Engineer: Which surface of the target, a YybH family protein from Alphaproteobacteria, does this minibinder cover?

Target: MKKHETVLAASEAFYSALNSVFNKDPNPMSDVWLHSDDVTAMRPNGGREVGWKALWTAWKNVADVFEGGSVEMTERVIVTSGEFAYEIGLEKGTFYPGGKQVEVAHRATNIFRQVDGCWKIIHHHTDKSDGAIAVFESLES

Starting binder: DEKFRLAVQANKAVRAGESPERQQEIAQRLLEVAQRDGARMIVRLARLIQKAIRQGNPIRVLDLIAKIFVMWI

The predicted pose of the binder on its target:
Amino acid sequence: MKKHETVLAASEAFYSALNSVFNKDPNPMSDVWLHSDDVTAMRPNGGREVGWKALWTAWKNVADVFEGGSVEMTERVIVTSGEFAYEIGLEKGTFYPGGKQVEVAHRATNIFRQVDGCWKIIHHHTDKSDGAIAVFESLES
Amino acid sequence: DEKFRLAVQANKAVRAGESPERQQEIAQRLLEVAQRDGARMIVRLARLIQKAIRQGNPIRVLDLIAKIFVMWI
Repeated sequence: MKKHETVLAASEAFYSALNSVFNKDPNPMSDVWLHSDDVTAMRPNGGREVGWKALWTAWKNVADVFEGGSVEMTERVIVTSGEFAYEIGLEKGTFYPGGKQVEVAHRATNIFRQVDGCWKIIHHHTDKSDGAIAVFESLES
Repeated sequence: DEKFRLAVQANKAVRAGESPERQQEIAQRLLEVAQRDGARMIVRLARLIQKAIRQGNPIRVLDLIAKIFVMWI
């Protein structure tokens, strides 16, 4: 298993794993997340996942639905304090959920914990999609 | 998540050319679950999906379902 010795390296590995999910391979996510009952995610759908098992199931479901895509984390700010770090930025990408092209730009917050010299993601939060906003603006009929 | 599962079922039903009645059953359940969960963006999308099904516009139905899916990333 690859070690993530810096927070930036762990973040880059997470987004590489996320790109793999959009191309139907969720397995790299298992390498980047801490396998703990208290890792979490929150998404624009208003829901949340608690625990690695729930997160793993959620990533597999996303992989099943997406038929391609790519995402880039941009405008990164990383703050490290001891064995914890947070990252904020803008996730920009083009995706093919259910075979239909969608562009998104999600604000993201990621939290990492260092365990045995290796940084693992423990929280991923996204909100507000420009694509979702545009959909609601276009639905004014 | 039940909303995600129902969106997947709807996508598959439309792509397989299942009857409008079957598509409406799935869309109605999605609407009910989204209302129960307070997922207002999905409620609005589900209502538009029902409208697009009545209009016989499967391309628009699929486009609307895709907008739901991106809410899980």

Analyst: It covers a hydrophobic patch of helices and strands, bordered by loops and charged side chains. Every structure and change in binding here is computed, with none measured.

Engineer: Call the best binder so far the template. How does mutating it with R15Y/I68V affect affinity?

Analyst: Predicted affinity decreases, and no reliable pose emerges. Binder Arg15 had a salt bridge to target Glu67, which tyrosine cannot form, while Ile68 had no steady contact. Neither mutation is isolated.

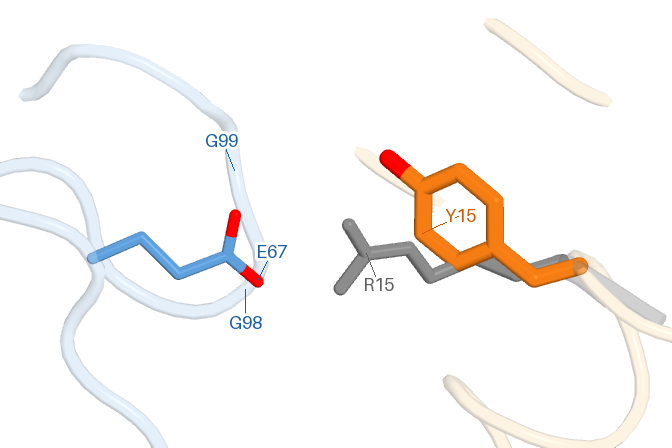
R15Y overlaid on the template's pose, with the old side chain gray, the new orange, and target Glu67, Gly98 and Gly99 blue. Here and below, any dashes link polar atoms that lie close in one sampled model; some don't hold up in repeat predictions, and the text doesn't count them.

Engineer: How would you describe the impact of M71L?

Analyst: Negative, in the prediction. Binder Met71 lay against target Pro44 and Asn45, hydrogen bonding to the latter through its backbone. The leucine design cannot be placed confidently, leaving the cause unclear.

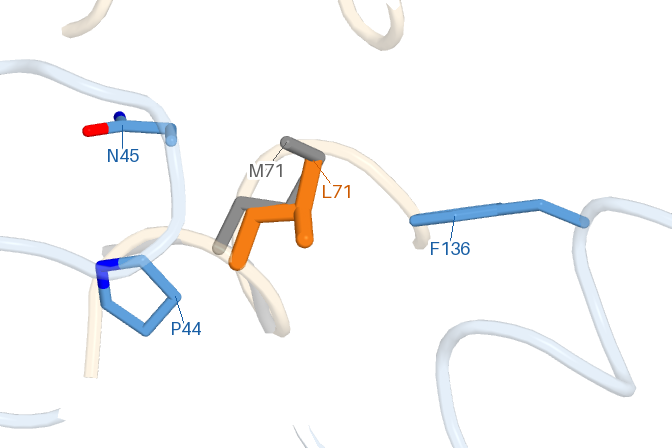
M71L beside target Pro44, Asn45 and Phe136.

Engineer: Predict the consequence of M71L/I73H for target engagement.

Analyst: Weaker engagement is expected, with an uncertain pose. Binder Ile73 nestled among target Phe22, Val62, Phe66 and Phe95. Polar histidine may suit that pocket poorly, though M71L already hurts alone.

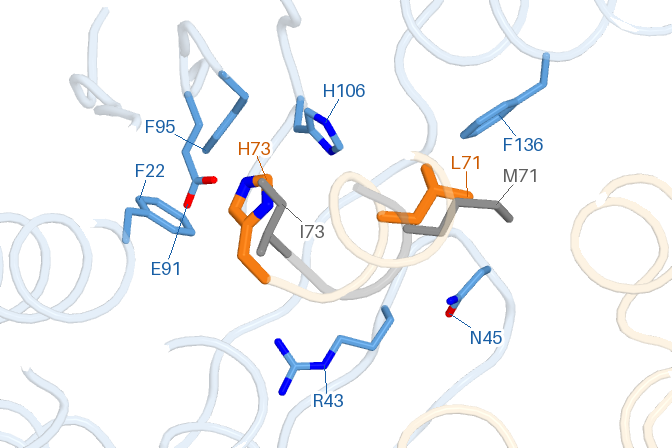
M71L/I73H with target Phe22, Asn45 and Phe95.

Engineer: Would F4N/K51E bind weaker than the template, or stronger?

Analyst: Weaker, by prediction, with no dependable pose. Binder Phe4 covered target Asn61 and Val65, whereas Lys51 made no lasting contact. Losing the ring is one plausible cause.

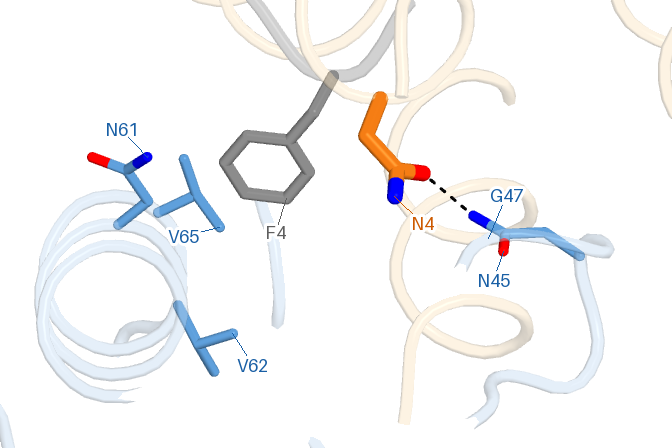
F4N near target Asn61, Val62 and Val65.

Engineer: Does I59M/F69E leave binding intact?

Analyst: No, it impairs predicted binding, and the pose is unresolved. Binder Ile59 only grazed target Lys100, but Phe69 rested on target Val65, Pro97 and Gly98, a surface unlikely to welcome a charge.

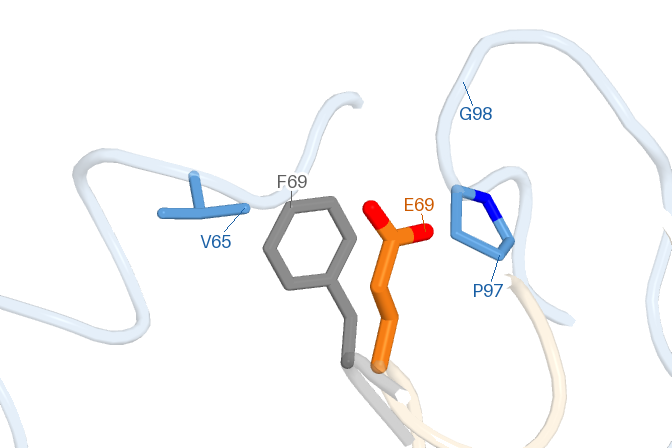
F69E beside target Val65, Pro97 and Gly98.

Engineer: Evaluate the effect of I59D on affinity.

Analyst: Predicted affinity increases greatly, and this becomes the template. Binder Asp59 turns a glancing contact with target Lys100 into a salt bridge, probably explaining the gain. Binder Ile42 also settles against target Asn45.

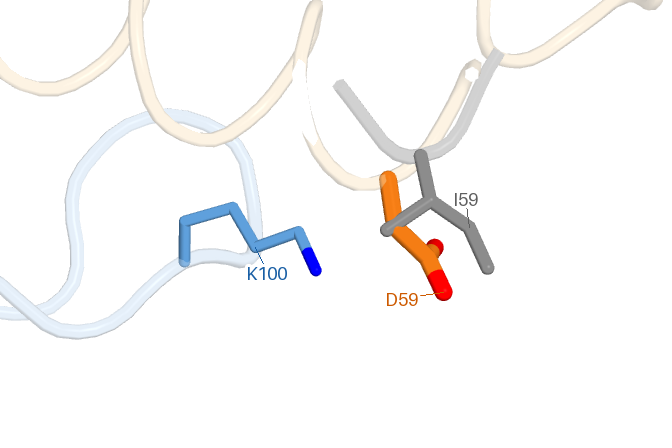
I59D beside target Lys100.

Engineer: What is the impact of L62K/D63N?

Analyst: Strongly negative, as modelled, with no trustworthy pose. Both original residues touched target Lys100, Asp63 through a salt bridge. Adding a positive charge while removing a negative one may repel that lysine.

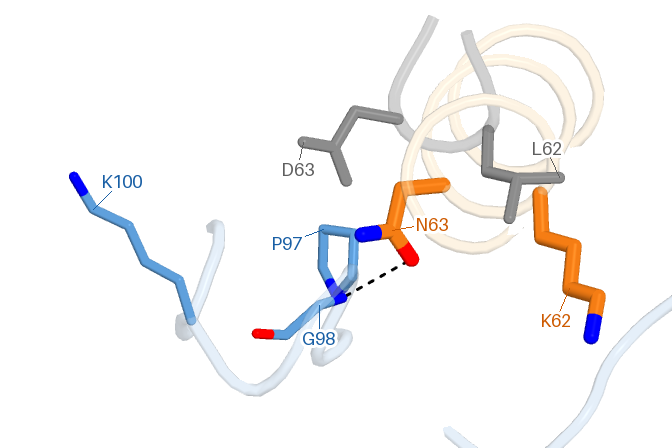
L62K/D63N near target Pro97, Gly98 and Lys100.

Engineer: Predict what K3F/L48H does to engagement.

Analyst: Expect it to weaken. Binder position 3 skims target Asn45 either way, while His48 loses leucine's light contact with target Leu139 and Glu140. Elsewhere, target Asn45 loses binder Ile42's packing and a hydrogen bond from Met71, which may contribute.

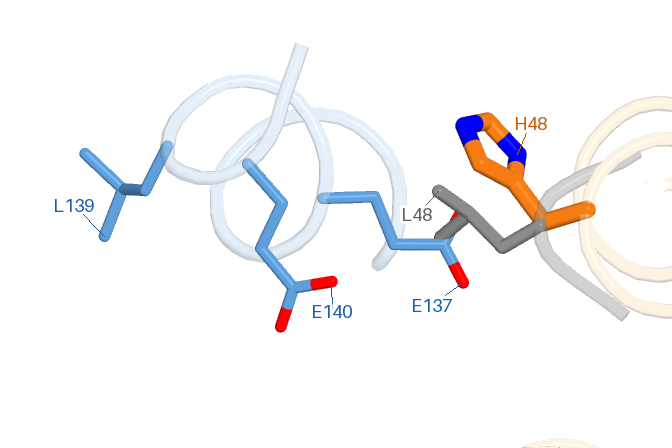
L48H near target Glu137, Leu139 and Glu140.

Engineer: Would D63H bind weaker or stronger?

Analyst: Probably neither; the predictions are roughly equal. Binder His63 gives up the salt bridge and merely brushes target Lys100 and Gln101. Perhaps binder Asp59 satisfies that lysine well enough. The template keeps Asp63.

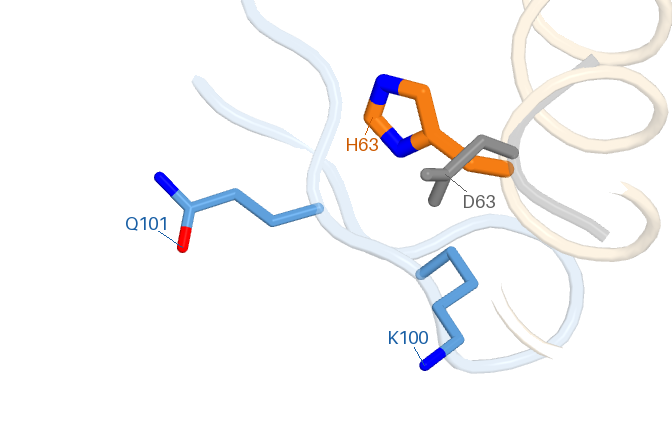
D63H beside target Lys100 and Gln101.

Engineer: Does K3R/N11M leave binding intact?

Analyst: Yes, predicted binding is essentially untouched, so the template stays. Binder Arg3 gains a hydrogen bond to the backbone of target Asn45, while Met11 loses asparagine's bond to target Gly98. The two may cancel.

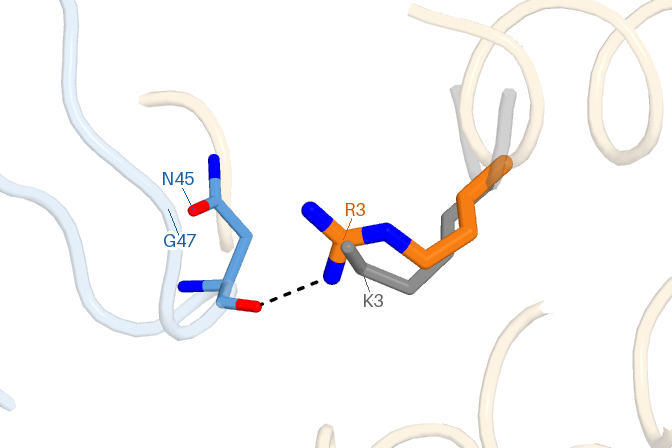
K3R near target Asn45 and Gly47.

Engineer: Evaluate M71L on the present template.

Analyst: There is no discernible effect on predicted affinity, and it is not adopted. Leucine keeps methionine's packing on target Pro44 and Asn45, along with the backbone hydrogen bonds. The same mutation hurt before I59D, suggesting that a better anchored binder tolerates it.

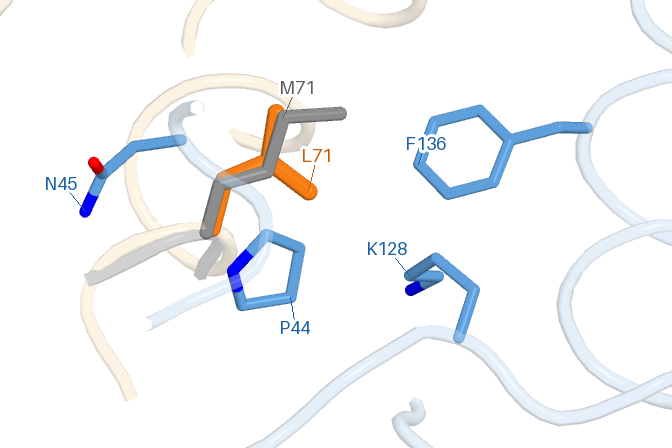
M71L with target Pro44, Asn45, Lys128 and Phe136.

Engineer: How would you describe the impact of M71L/W72Y?

Analyst: Positive, by prediction, and both enter the template. Binder Tyr72 keeps tryptophan's backbone bond to target Arg43 and its packing on Asn45. Binder Leu71 reaches target Phe136 but loses a hydrogen bond to Asn45, and binder Ile73 gains target Val62. Since M71L alone was neutral, tyrosine seems to make the difference, perhaps because a smaller ring fits more easily.

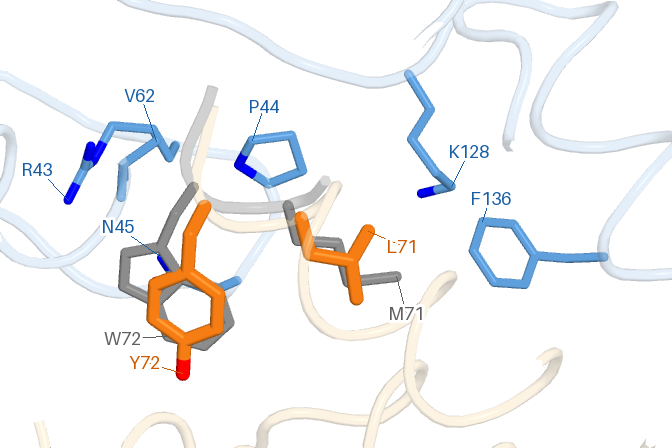
M71L/W72Y with target Arg43, Pro44, Asn45 and Phe136.

Engineer: Predict the consequence of F4M/M41I.

Analyst: Weaker engagement is predicted. Binder Met4 retains target Asn61 and Val65 and adds Val62, which binder Ile73 loses. Binder Ile41 abandons methionine's contact with target Lys128 and hardly reaches Pro44. Either mutation could be responsible.

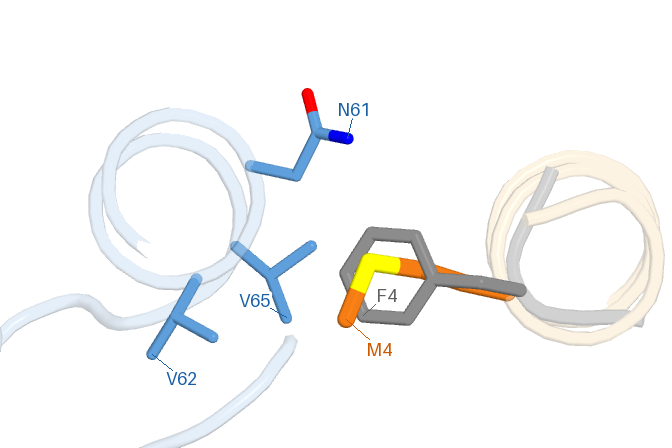
F4M beside target Asn61, Val62 and Val65.

Engineer: Would A66E/Y72F bind weaker or stronger?

Analyst: Much weaker, as computed, with no reliable pose. Binder Ala66 sat lightly against target Pro97, Lys100 and Val102, where glutamate may not fit. Phenylalanine also removes the hydroxyl from a ring that lay on target Asn45, and the effects cannot be separated.

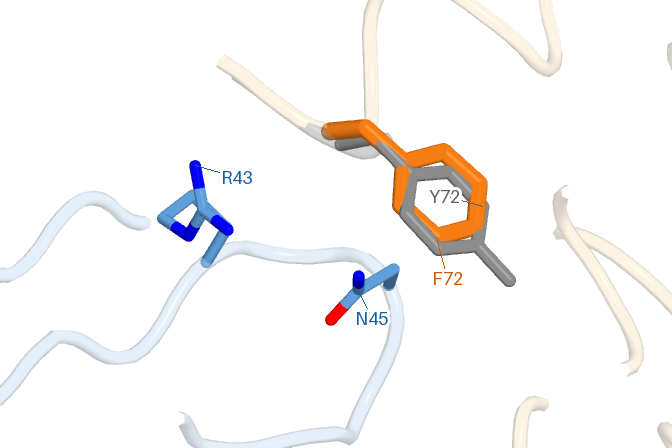
Y72F near target Arg43 and Asn45.

Engineer: Does N11E/L45F leave binding intact?

Analyst: No, modelled binding suffers. Binder Glu11 loses the hydrogen bond to target Gly98, and binder position 45 switches from target Phe136 to Leu139. The bridge from binder Arg15 to target Glu67 also disappears, possibly because the new glutamate competes for the arginine.

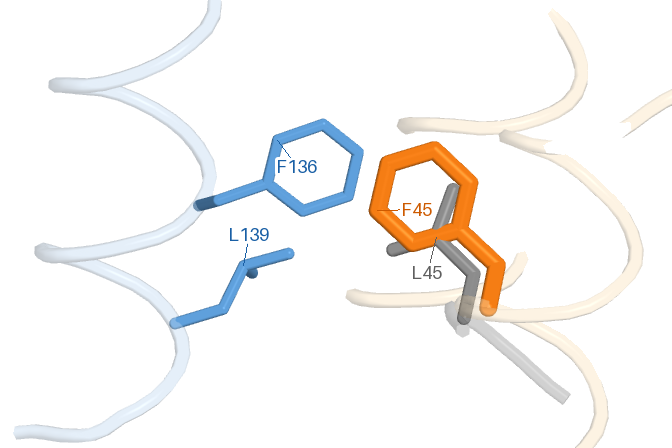
L45F beside target Phe136 and Leu139.

Engineer: Evaluate the effect of I42L/Y72F on affinity.

Analyst: Predicted affinity decreases sharply. Binder Leu42 loses a faint contact with target Asn45, while Phe72 keeps tyrosine's contacts. Farther off, binder Asn11 and Arg15 lose their bonds to target Gly98 and Glu67. Both Y72F designs fare badly, hinting that the hydroxyl matters, but neither isolates it and its contacts offer no explanation.

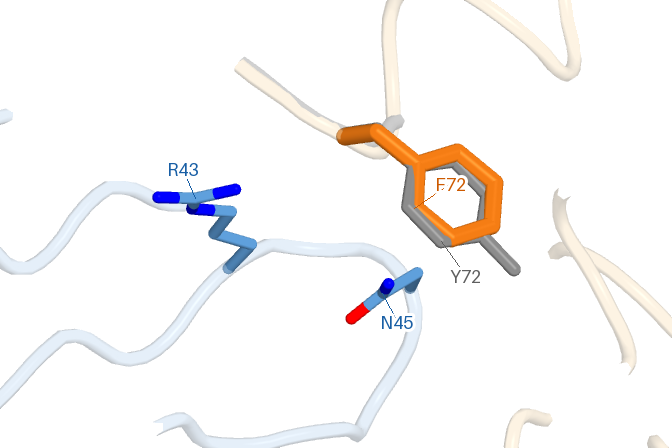
Y72F with target Arg43 and Asn45.

Engineer: How would you describe the impact of M41D/K67E?

Analyst: Positive, as predicted, and this becomes the template. Binder Asp41 replaces simple packing on target Lys128 with a salt bridge and also meets Phe136. Binder Glu67 lies against target Leu139, as lysine did. Binder Arg44, Leu48 and Arg60 gain contacts with target Phe136, Glu140 and Leu139, respectively. Charge pairing is a plausible reason, but the credit belongs to the mutations jointly.

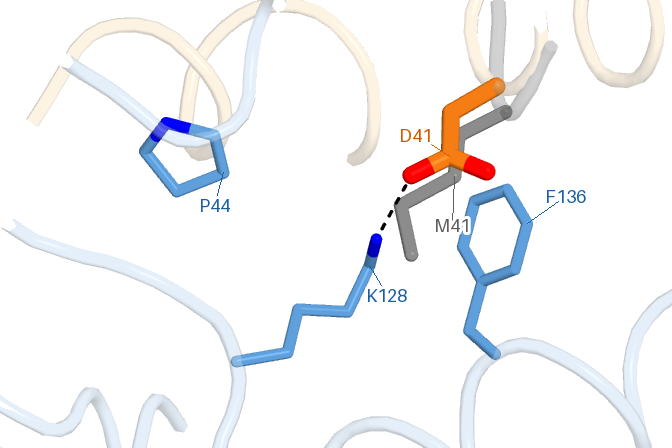
M41D near target Pro44, Lys128 and Phe136.

Engineer: Predict the consequence of D63G/A66I for engagement.

Analyst: Expect far weaker engagement. Binder Gly63 loses the bridge to target Lys100, and the bulkier Ile66 presses into target Phe66, Phe95 and Pro97. The pose shifts, adding contacts near the binder's tail but breaking the bonds from its Asn11 and Arg15 to target Gly98. Isoleucine may act as a wedge, and glycine may loosen the helix.

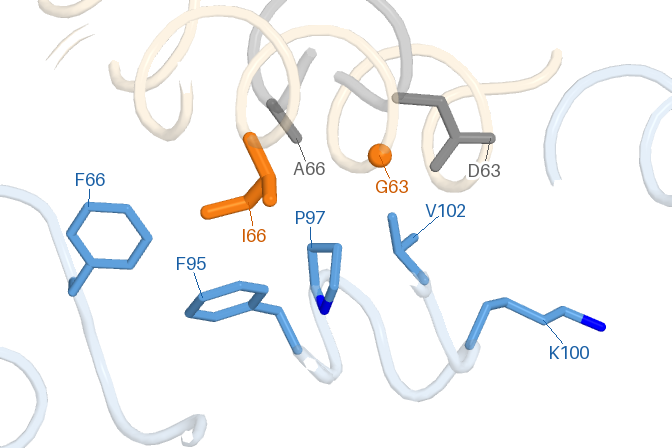
D63G/A66I with target Phe66, Phe95, Pro97 and Lys100.

Engineer: Which design is best overall?

Analyst: The one carrying M41D/I59D/K67E/M71L/W72Y, which has a confidently modelled interface and is predicted to bind far better than the start.

Final binder: DEKFRLAVQANKAVRAGESPERQQEIAQRLLEVAQRDGARDIVRLARLIQKAIRQGNPDRVLDLIAEIFVLYI

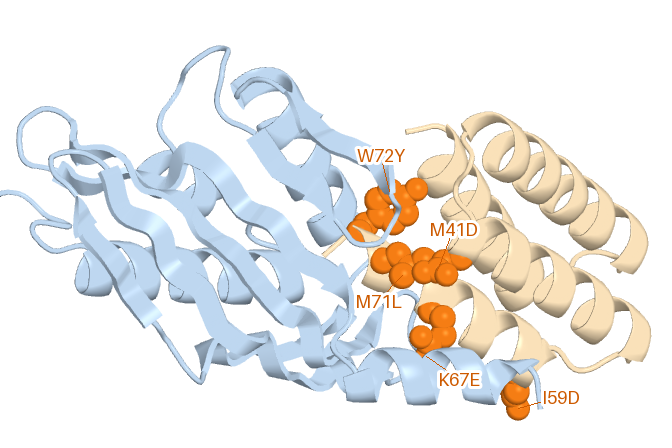
The final complex, with the target pale blue, the binder pale orange, and side chains that differ from the start as orange spheres.

Engineer: What does this target want from a binder?

Analyst: The predictions favor a hydrophobic center, built from the end of the binder's fourth helix and its tail. Binder Phe69, Val70 and Ile73 cover the patch around target Phe66, with Phe4 from the first helix alongside. Binder Leu71 and Tyr72 hold the target's Pro44 and Asn45 loop through packing and a backbone hydrogen bond.

Around that center, they favor complementary charges. Aspartate at binder position 59, near target Lys100, gives the clearest gain, although its salt bridge is not among the final model's main contacts, where binder Asp63 pairs with that lysine. Binder Asp41, adopted together with Glu67, pairs with target Lys128, while binder Asn11 and Arg15 hold target Gly98 and Glu67.

The warnings come from paired mutations, so they are less certain. The predictions disfavor polar replacements at binder positions 4, 69 and 73, added positive charge facing target Lys100, larger side chains at binder position 66, and phenylalanine in place of binder Tyr72.